# Redesigning a minibinder against a CARDB domain

A histidine, able both to donate and to accept hydrogen bonds, sits beside a proline-rich loop in the CARDB domain-containing protein of *Methanocella arvoryzae*, the target of a 71-residue minibinder. All structures and binding outcomes described here came from computation, not measurement.

Target sequence: MKRIRRKARGVKMLIFCALPASAGASPAARIDGWGTNKDEYRAGDAVSGFIRIRNEGSAPIRNIDIEVRVVKETLVGGIEVHRKTYRASDFIPDFNIPPGETVIFHFPPAGQPPFTVPATSLARGKYHFTGRLTIGGTEIGRVEKSIRIVR

Starting binder: MRLVFKLDPPREIVHYPRSGEEAERIVERFLARNPELRIYVERIRPDGSIPAVEFAKRDDGRPVGRAILTR

In silico complex, binder last:
Amino acid sequence: MKRIRRKARGVKMLIFCALPASAGASPAARIDGWGTNKDEYRAGDAVSGFIRIRNEGSAPIRNIDIEVRVVKETLVGGIEVHRKTYRASDFIPDFNIPPGETVIFHFPPAGQPPFTVPATSLARGKYHFTGRLTIGGTEIGRVEKSIRIVR
Amino acid sequence: MRLVFKLDPPREIVHYPRSGEEAERIVERFLARNPELRIYVERIRPDGSIPAVEFAKRDDGRPVGRAILTR
């Protein structure tokens, strides 16, 4: 539940609010958004995503890890096809989120080329993108977005 | 209000928008004129204003600079 007024940056900025796995126990941070640039992709399309993080506390947040996990649905259940952890300080020198501020991280981060949908029909299907936010080793929350590769 | 683009190779571009909405339009126009760039980080203050965005090259992700809004 959030108001993204920046619709010009993406055709479908779908925001999937975090399921509260650790709400109330977190160090005063919250995931306010998680999404991808499109809901459906074709071979050759660039895939990008974002996570929106708000510091609701009174101290700066400096140690953020975002784990991106991708699971493909199959007839025999979910199969993990990708998992990567992004540490914010690896991409943003002197990273912090001041109290009351929000940061939107975009994926792929700086220093990485775009992810492109493979030109194979084997890639078709439904995929679940899970973001897991950790601050100082403590899991704050998880968010999920589903997309489809249709050709 | 003052919107400063700090780019790499080093170059500054300064604008004096009358509002946060005008600053956003200036950033949008900048990105439209430079389609090889993308935003990879945005910062948002509690009042909803956007004090900073950071740019990277689309093709390899190389950082290119930032736009900073001050009062």

In the starting model, the binder's third strand ran along the target strand bearing that histidine. Binder residues Tyr40, Glu42 and Ile44 made backbone hydrogen bonds with target residues His106, Ile104 and Thr102, respectively. Each mutant was built on the current lead, initially this design, and compared with it.

## 1. Positions 42 and 44

Changing glutamate 42 to methionine and isoleucine 44 to leucine left the predicted hold on the target far looser. Both original strand residues had rested against target Ile104, and Glu42 had hydrogen-bonded to His106, which methionine is poorly suited to do. The mutant could not be placed reliably, so its contacts were unknown.

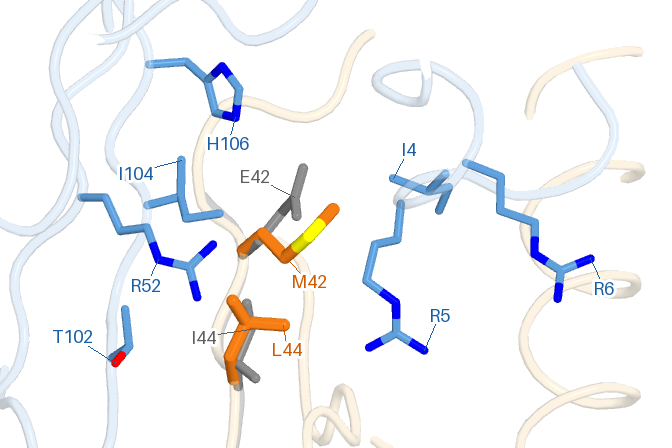
Glutamate 42 to methionine and isoleucine 44 to leucine near target Thr102, Ile104 and His106, with old side chains gray, new ones orange and target residues blue. These views use one predicted model apiece and draw its polar contacts as dashes; the description keeps to bonds found in a majority of the models.

## 2. Positions 54 and 57

Glutamate 54 to tyrosine with lysine 57 to aspartate, both in the fourth strand, was computed to favor binding. Glu54 had only grazed target Ile92, whereas the tyrosine lay against it, plausibly a better match for a hydrophobic side chain. Position 57 made no lasting contact either way. The binder also shifted, and its Arg43 left target Asn96 and Val103 for a salt bridge with Glu101. This mutant became the current lead.

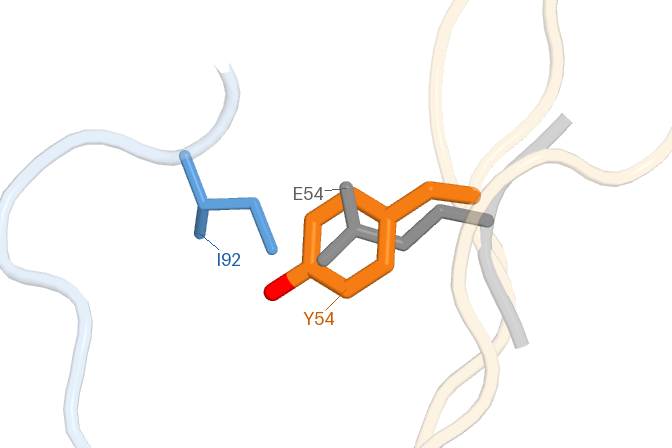
Glutamate 54 to tyrosine beside target Ile92.

## 3. Positions 43, 60 and 61

The sequence containing arginine 43 to tyrosine, aspartate 60 to threonine and glycine 61 to glutamine was predicted to bind more tightly. Tyr43 traded the salt bridge for packing against target Pro98 and Val103 and a hydrogen bond to the Asn96 backbone. In the binder's loop, Thr60 made no steady contact and Gln61 kept the backbone bond to target Gly111. All three substitutions were carried forward, their separate contributions unresolved.

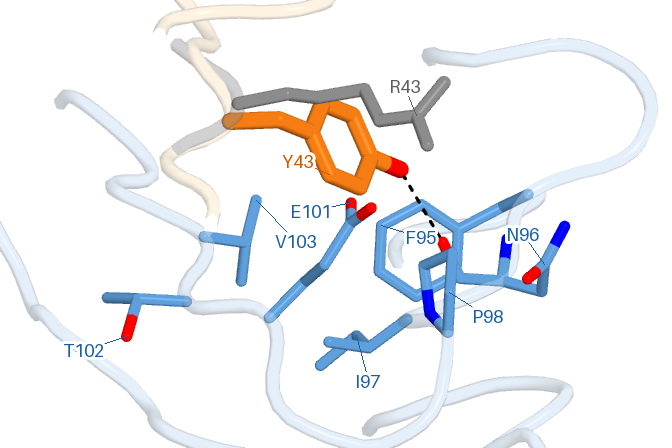
Arginine 43 to tyrosine near target Asn96, Pro98, Glu101 and Val103.

## 4. Positions 41 and 45

Predicted affinity declined steeply with valine 41 to tyrosine and arginine 45 to aspartate. Tyr41 added target Phe95 and Val103 to the valine's partners, Ile92 and Phe105. In the adjoining loop, however, Asp45 replaced a salt bridge to target Glu101 with a like charge. Repulsion may have outweighed the extra packing.

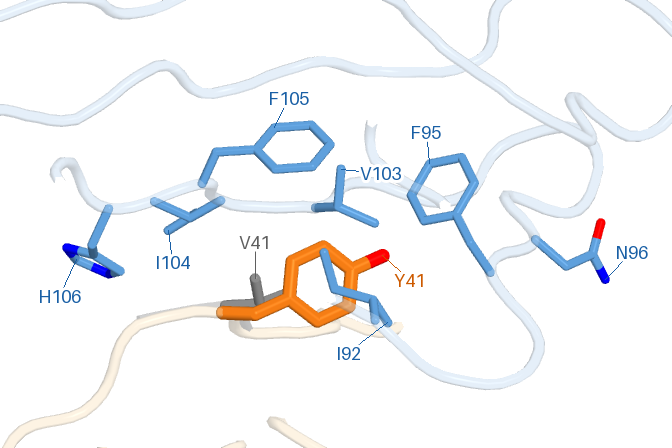
Valine 41 to tyrosine among target Ile92, Phe95, Val103 and Phe105.

## 5. Positions 41 and 43

The mutant with valine 41 to proline and tyrosine 43 to leucine was expected to bind far less tightly than the current lead. It adopted a different pose, with Pro41 against target Ile104 instead of Ile92 and Phe105, and Leu43 retaining only Val103. Proline lacks an amide hydrogen and restricts the backbone, so it may have distorted the pairing strand.

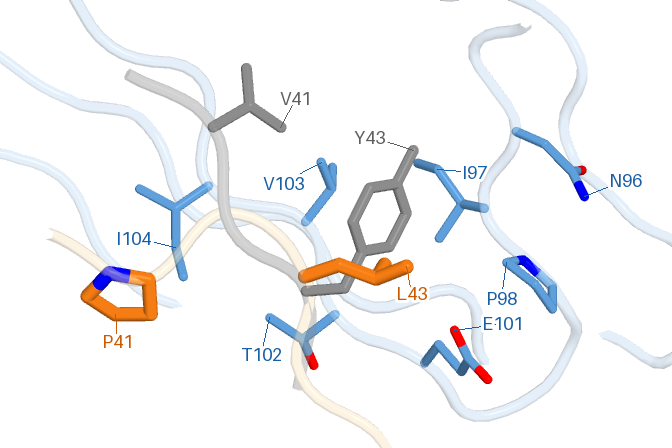
Valine 41 to proline and tyrosine 43 to leucine near target Pro98, Val103 and Ile104.

## 6. Positions 40 and 44

Swapping tyrosine 40 to leucine and isoleucine 44 to alanine gave a much weaker predicted binder. Leu40 preserved packing with target Ile92, Pro109 and Ala110 but lost the hydrogen bond to the Phe91 backbone. Ala44 no longer reached Ile104. Both kept their backbone pairing, suggesting that pairing alone was insufficient.

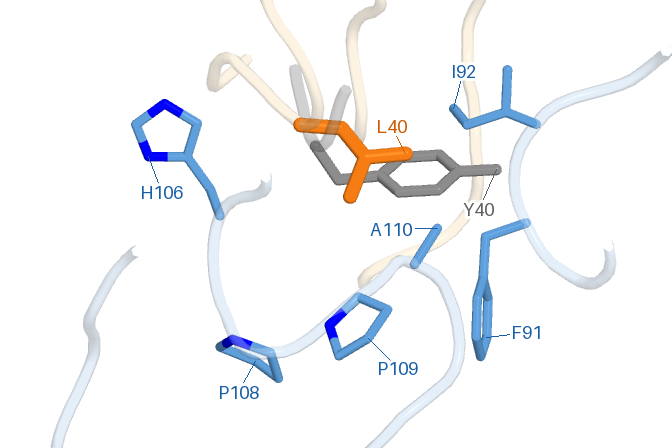
Tyrosine 40 to leucine near target Phe91, Ile92, Pro109 and Ala110.

## 7. Positions 42 and 56

Glutamate 42 to glycine with alanine 56 to tyrosine greatly loosened the modelled hold. No dependable pose emerged. Glycine removed a side chain that had covered target Ile104 and tends to destabilize strands, while tyrosine added bulk where Ala56 had met target Ala110. Either could have been responsible.

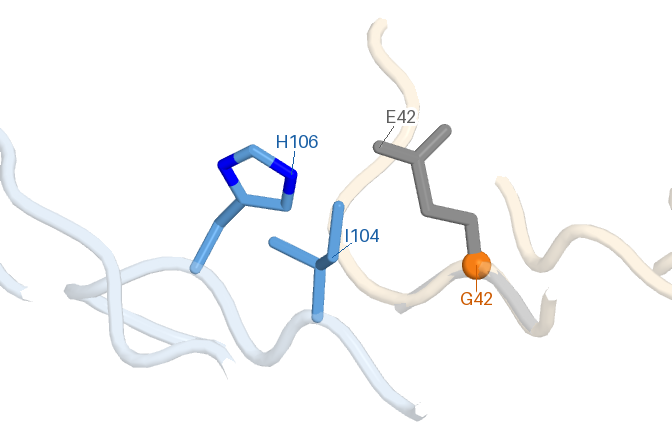
Glutamate 42 to glycine, overlaid on the earlier design's pose, near target Ile104 and His106.

## 8. Positions 41 and 42

For valine 41 to tyrosine and glutamate 42 to tyrosine, the binding prediction was strongly unfavorable. Tyr41 again extended to target Phe95 and Val103, and Tyr42 kept the glutamate's contacts with Ile104. Binder Tyr43, however, lost target Asn96 and Pro98. The rings at 41 and 43, on the same face of the strand, may have competed for space.

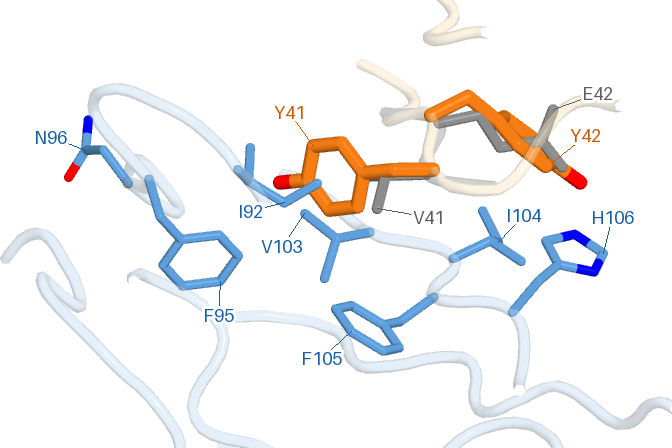
Valine 41 to tyrosine and glutamate 42 to tyrosine near target Ile92, Phe95, Val103 and Ile104.

## 9. Positions 38 and 40

The sequence carrying arginine 38 to alanine and tyrosine 40 to glutamine bound far more loosely in the prediction. Ala38 could not replace the arginine's hydrogen bond to the target Pro108 backbone. Gln40 still met Phe91 and His106 but gave up Ile92, Pro109 and Ala110, and the binder shifted. This end of the strand had apparently lost its anchorage.

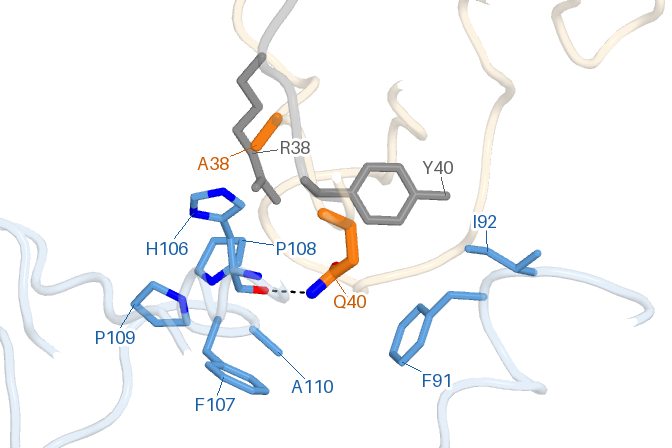
Arginine 38 to alanine and tyrosine 40 to glutamine near target Phe91, Pro108, Pro109 and Ala110.

## 10. Positions 41 and 61

With valine 41 to alanine and glutamine 61 to asparagine, predicted affinity stayed about level with the current lead. Ala41 kept target Ile92 but lost Phe105. Asn61 added hydrogen bonds to the target backbone at Pro108, Pro109 and Gln112, and rested on Pro114. Gain and loss may have cancelled, and neither substitution was kept.

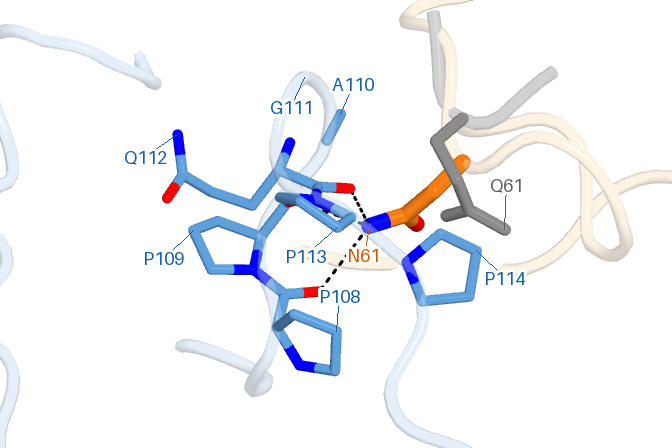
Glutamine 61 to asparagine beside the target loop from Pro108 to Pro114.

## 11. Positions 42 and 43

The mutant combining glutamate 42 to valine and tyrosine 43 to glutamate was expected to bind much less tightly. Val42 preserved the contacts with target Ile104. Glu43 lost Asn96, Pro98 and Val103 and sat near target Glu101. As with Asp45, an acid facing an acid was a likely liability.

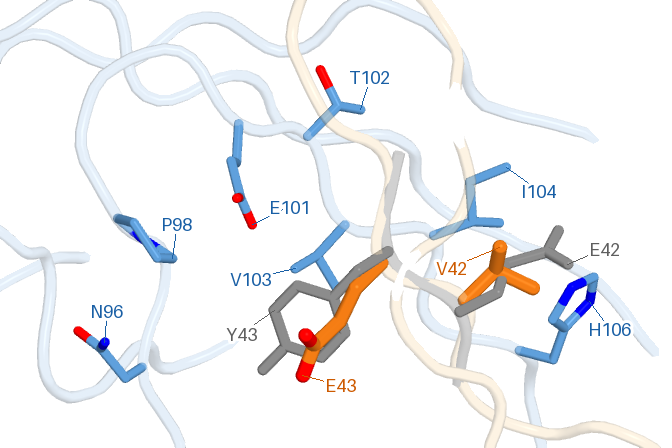
Glutamate 42 to valine and tyrosine 43 to glutamate near target Glu101, Val103 and Ile104.

## 12. Positions 51 and 61

Swapping proline 51 to alanine and glutamine 61 to glycine produced a stronger predicted binder. Neither position changed its contacts: 51 skimmed target Glu101, and 61 kept its backbone bond to Gly111. Binder Arg38, however, now lay against target Pro108 and gained hydrogen bonds to the backbone of Pro109 and Gln112, perhaps because glycine left it room. Binder Tyr40 lost target Phe91 and Ile92. This mutant became the current lead.

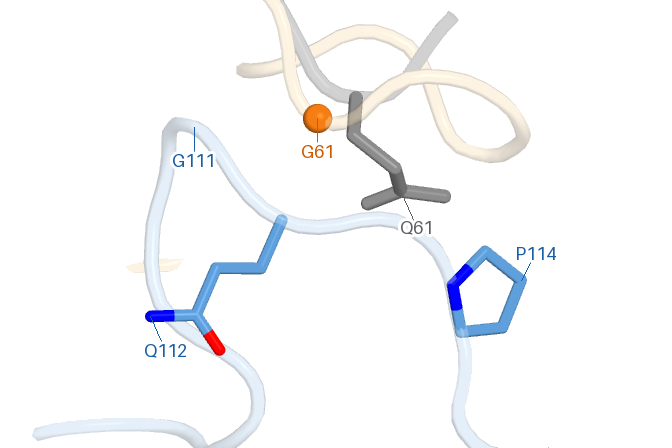
Glutamine 61 to glycine near target Gly111, Gln112 and Pro114.

## 13. Positions 41, 43 and 45

Valine 41 to tyrosine, tyrosine 43 to arginine and arginine 45 to asparagine left the predicted hold much as it was. Tyr41 again reached target Phe95 and Val103, Arg43 formed a salt bridge with Glu101, and position 45 remained peripheral. Tyrosine at 41 was thus tolerated with neither a ring at 43 nor an acid at 45. The lead was unchanged.

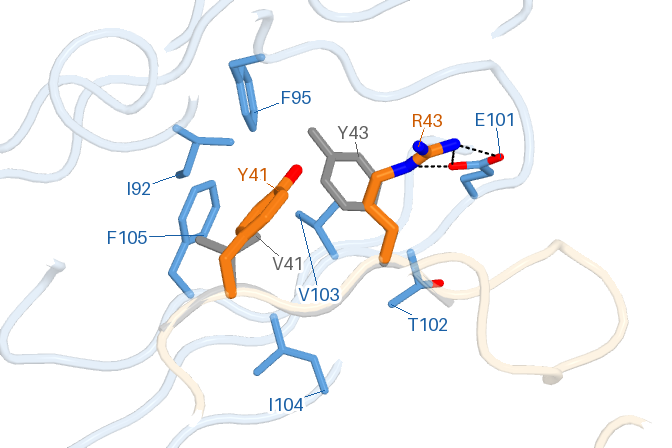
Valine 41 to tyrosine and tyrosine 43 to arginine near target Ile92, Phe95, Glu101 and Phe105.

## 14. Positions 43 and 51

Tyrosine 43 to arginine with alanine 51 to methionine was computed to be about neutral for binding. Arg43 exchanged target Phe95, Asn96, Pro98 and Val103 for the Glu101 salt bridge, and Met51 settled against Glu101 too. Charge pairing seemed a workable alternative to aromatic packing, but the mutant was not adopted.

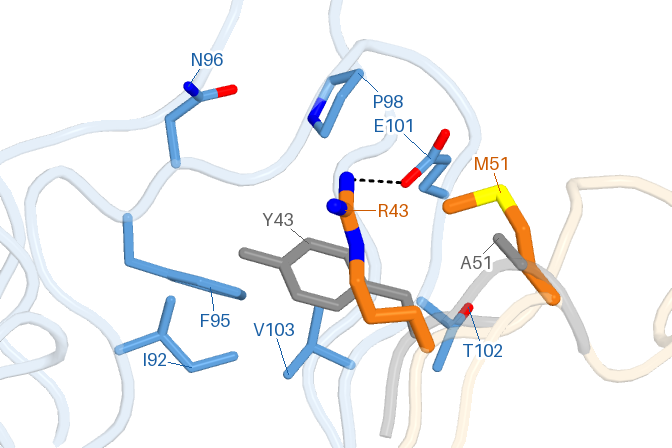
Tyrosine 43 to arginine and alanine 51 to methionine near target Phe95, Pro98, Glu101 and Val103.

## 15. Positions 42 and 44

The sequence with glutamate 42 to tyrosine and isoleucine 44 to serine was predicted to bind more loosely. Tyr42 still covered target Ile104 but lacked the glutamate's hydrogen bond to His106. Small, polar Ser44 kept its backbone bond to Thr102 but lost Ile104. Both losses plausibly contributed.

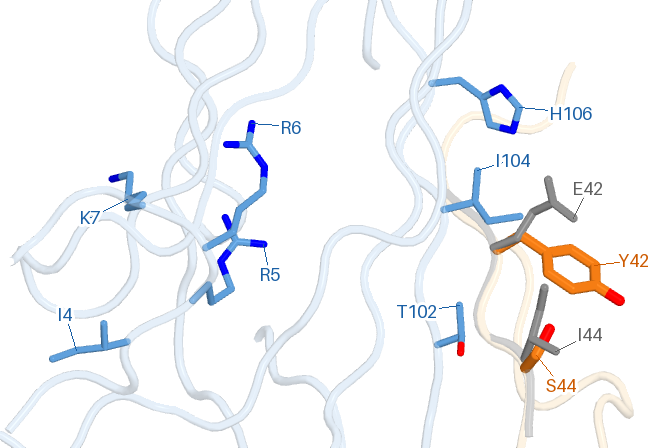
Glutamate 42 to tyrosine and isoleucine 44 to serine near target Thr102, Ile104 and His106.

## 16. Positions 38 and 42

Computed affinity fell sharply with arginine 38 to valine and glutamate 42 to tyrosine. Tyr42 again forfeited the His106 bond. Val38 lost the arginine's hold on target Pro108, Pro109 and Gln112, probably because a short hydrocarbon side chain cannot donate hydrogen bonds to backbone carbonyls.

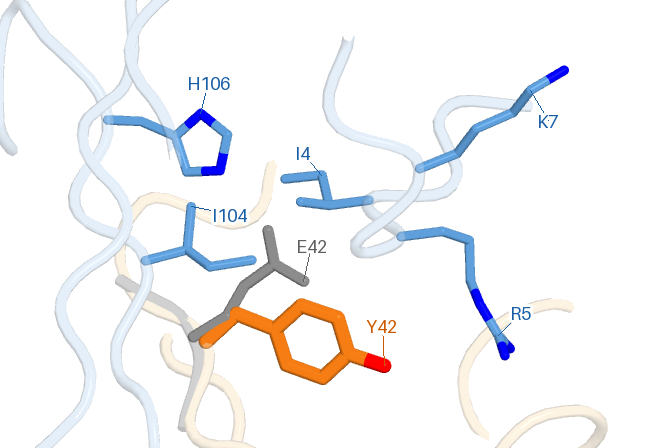
Glutamate 42 to tyrosine near target Ile104 and His106.

## 17. Positions 24 and 59

The mutant with glutamate 24 to tyrosine and aspartate 59 to arginine was expected to bind about as well as the current lead. In the binder's helix, Glu24 had brushed target Ile4, and Tyr24 found no steady partner. Loop position 59 only skirted Pro113 and Pro114, whichever its charge. Both seemed too peripheral to matter, and neither was retained.

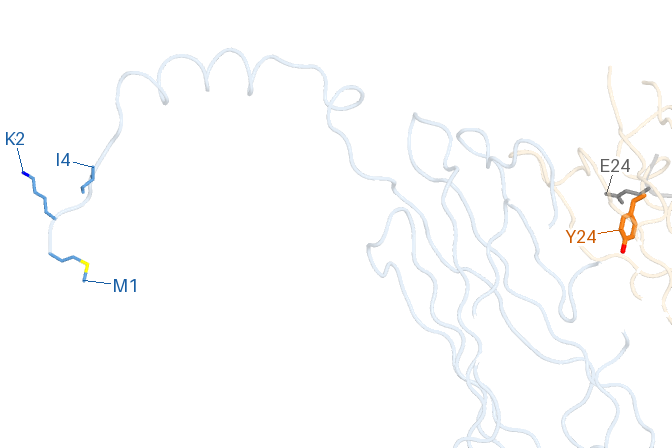
Glutamate 24 to tyrosine near target Met1, Lys2 and Ile4.

## 18. Positions 40, 43 and 61

Introducing tyrosine 40 to arginine, tyrosine 43 to tryptophan and glycine 61 to leucine gave a far weaker predicted binder. Arg40 bonded to the target Phe91 backbone but lost Pro109 and Ala110, while Trp43 traded Pro98 for Ile92. Leu61 lay against Pro108 and Ala110, and binder Arg38 lost its Pro108 packing and its bonds to Pro109 and Gln112, consistent with crowding by the leucine.

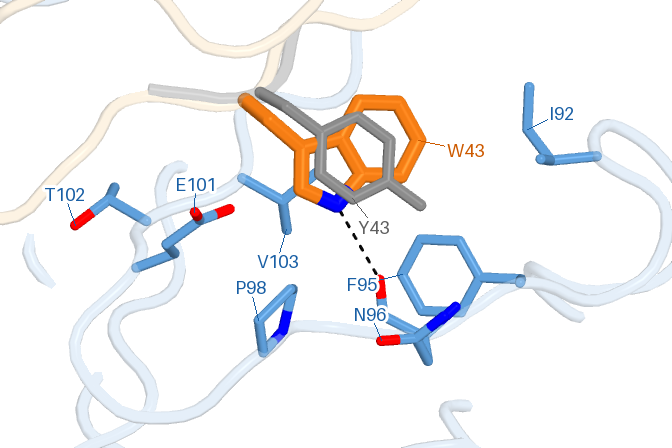
Tyrosine 43 to tryptophan near target Ile92, Phe95, Asn96 and Val103.

## The final design

Mutant 12 was the best overall, with a confidently modelled interface and predicted binding far better than the start. It carried Tyr43, Ala51, Tyr54, Asp57 and Thr60, with Gly61 restored.

Final binder: MRLVFKLDPPREIVHYPRSGEEAERIVERFLARNPELRIYVEYIRPDGSIAAVYFADRDTGRPVGRAILTR

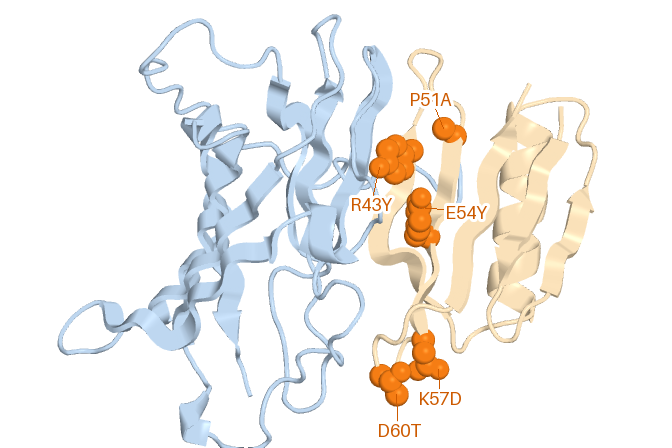
The whole final complex, with the target pale blue, the binder pale orange and side chains that differ from the start as orange spheres.

## What the target wanted

Because substitutions always came in groups, these preferences remained inferences. The predictions favored a binder strand paired with target Thr102, Ile104 and His106. On one face, they favored Tyr40 against target Pro109 and Ala110, Glu42 bonding to His106, and Ile44 covering Ile104. On the other, they favored Val41 and Tyr54 against target Ile92, with tyrosine at 43 for the Phe95, Pro98 and Val103 patch, or arginine there for Glu101. The proline-rich loop appeared best served by binder Arg38 donating hydrogen bonds, with glycine at 61 leaving it space.

The predictions disfavored acids at binder positions 43 and 45, proline within the pairing strand, tyrosines at both 41 and 43, and the loss of Arg38, Tyr40, Glu42 or Ile44.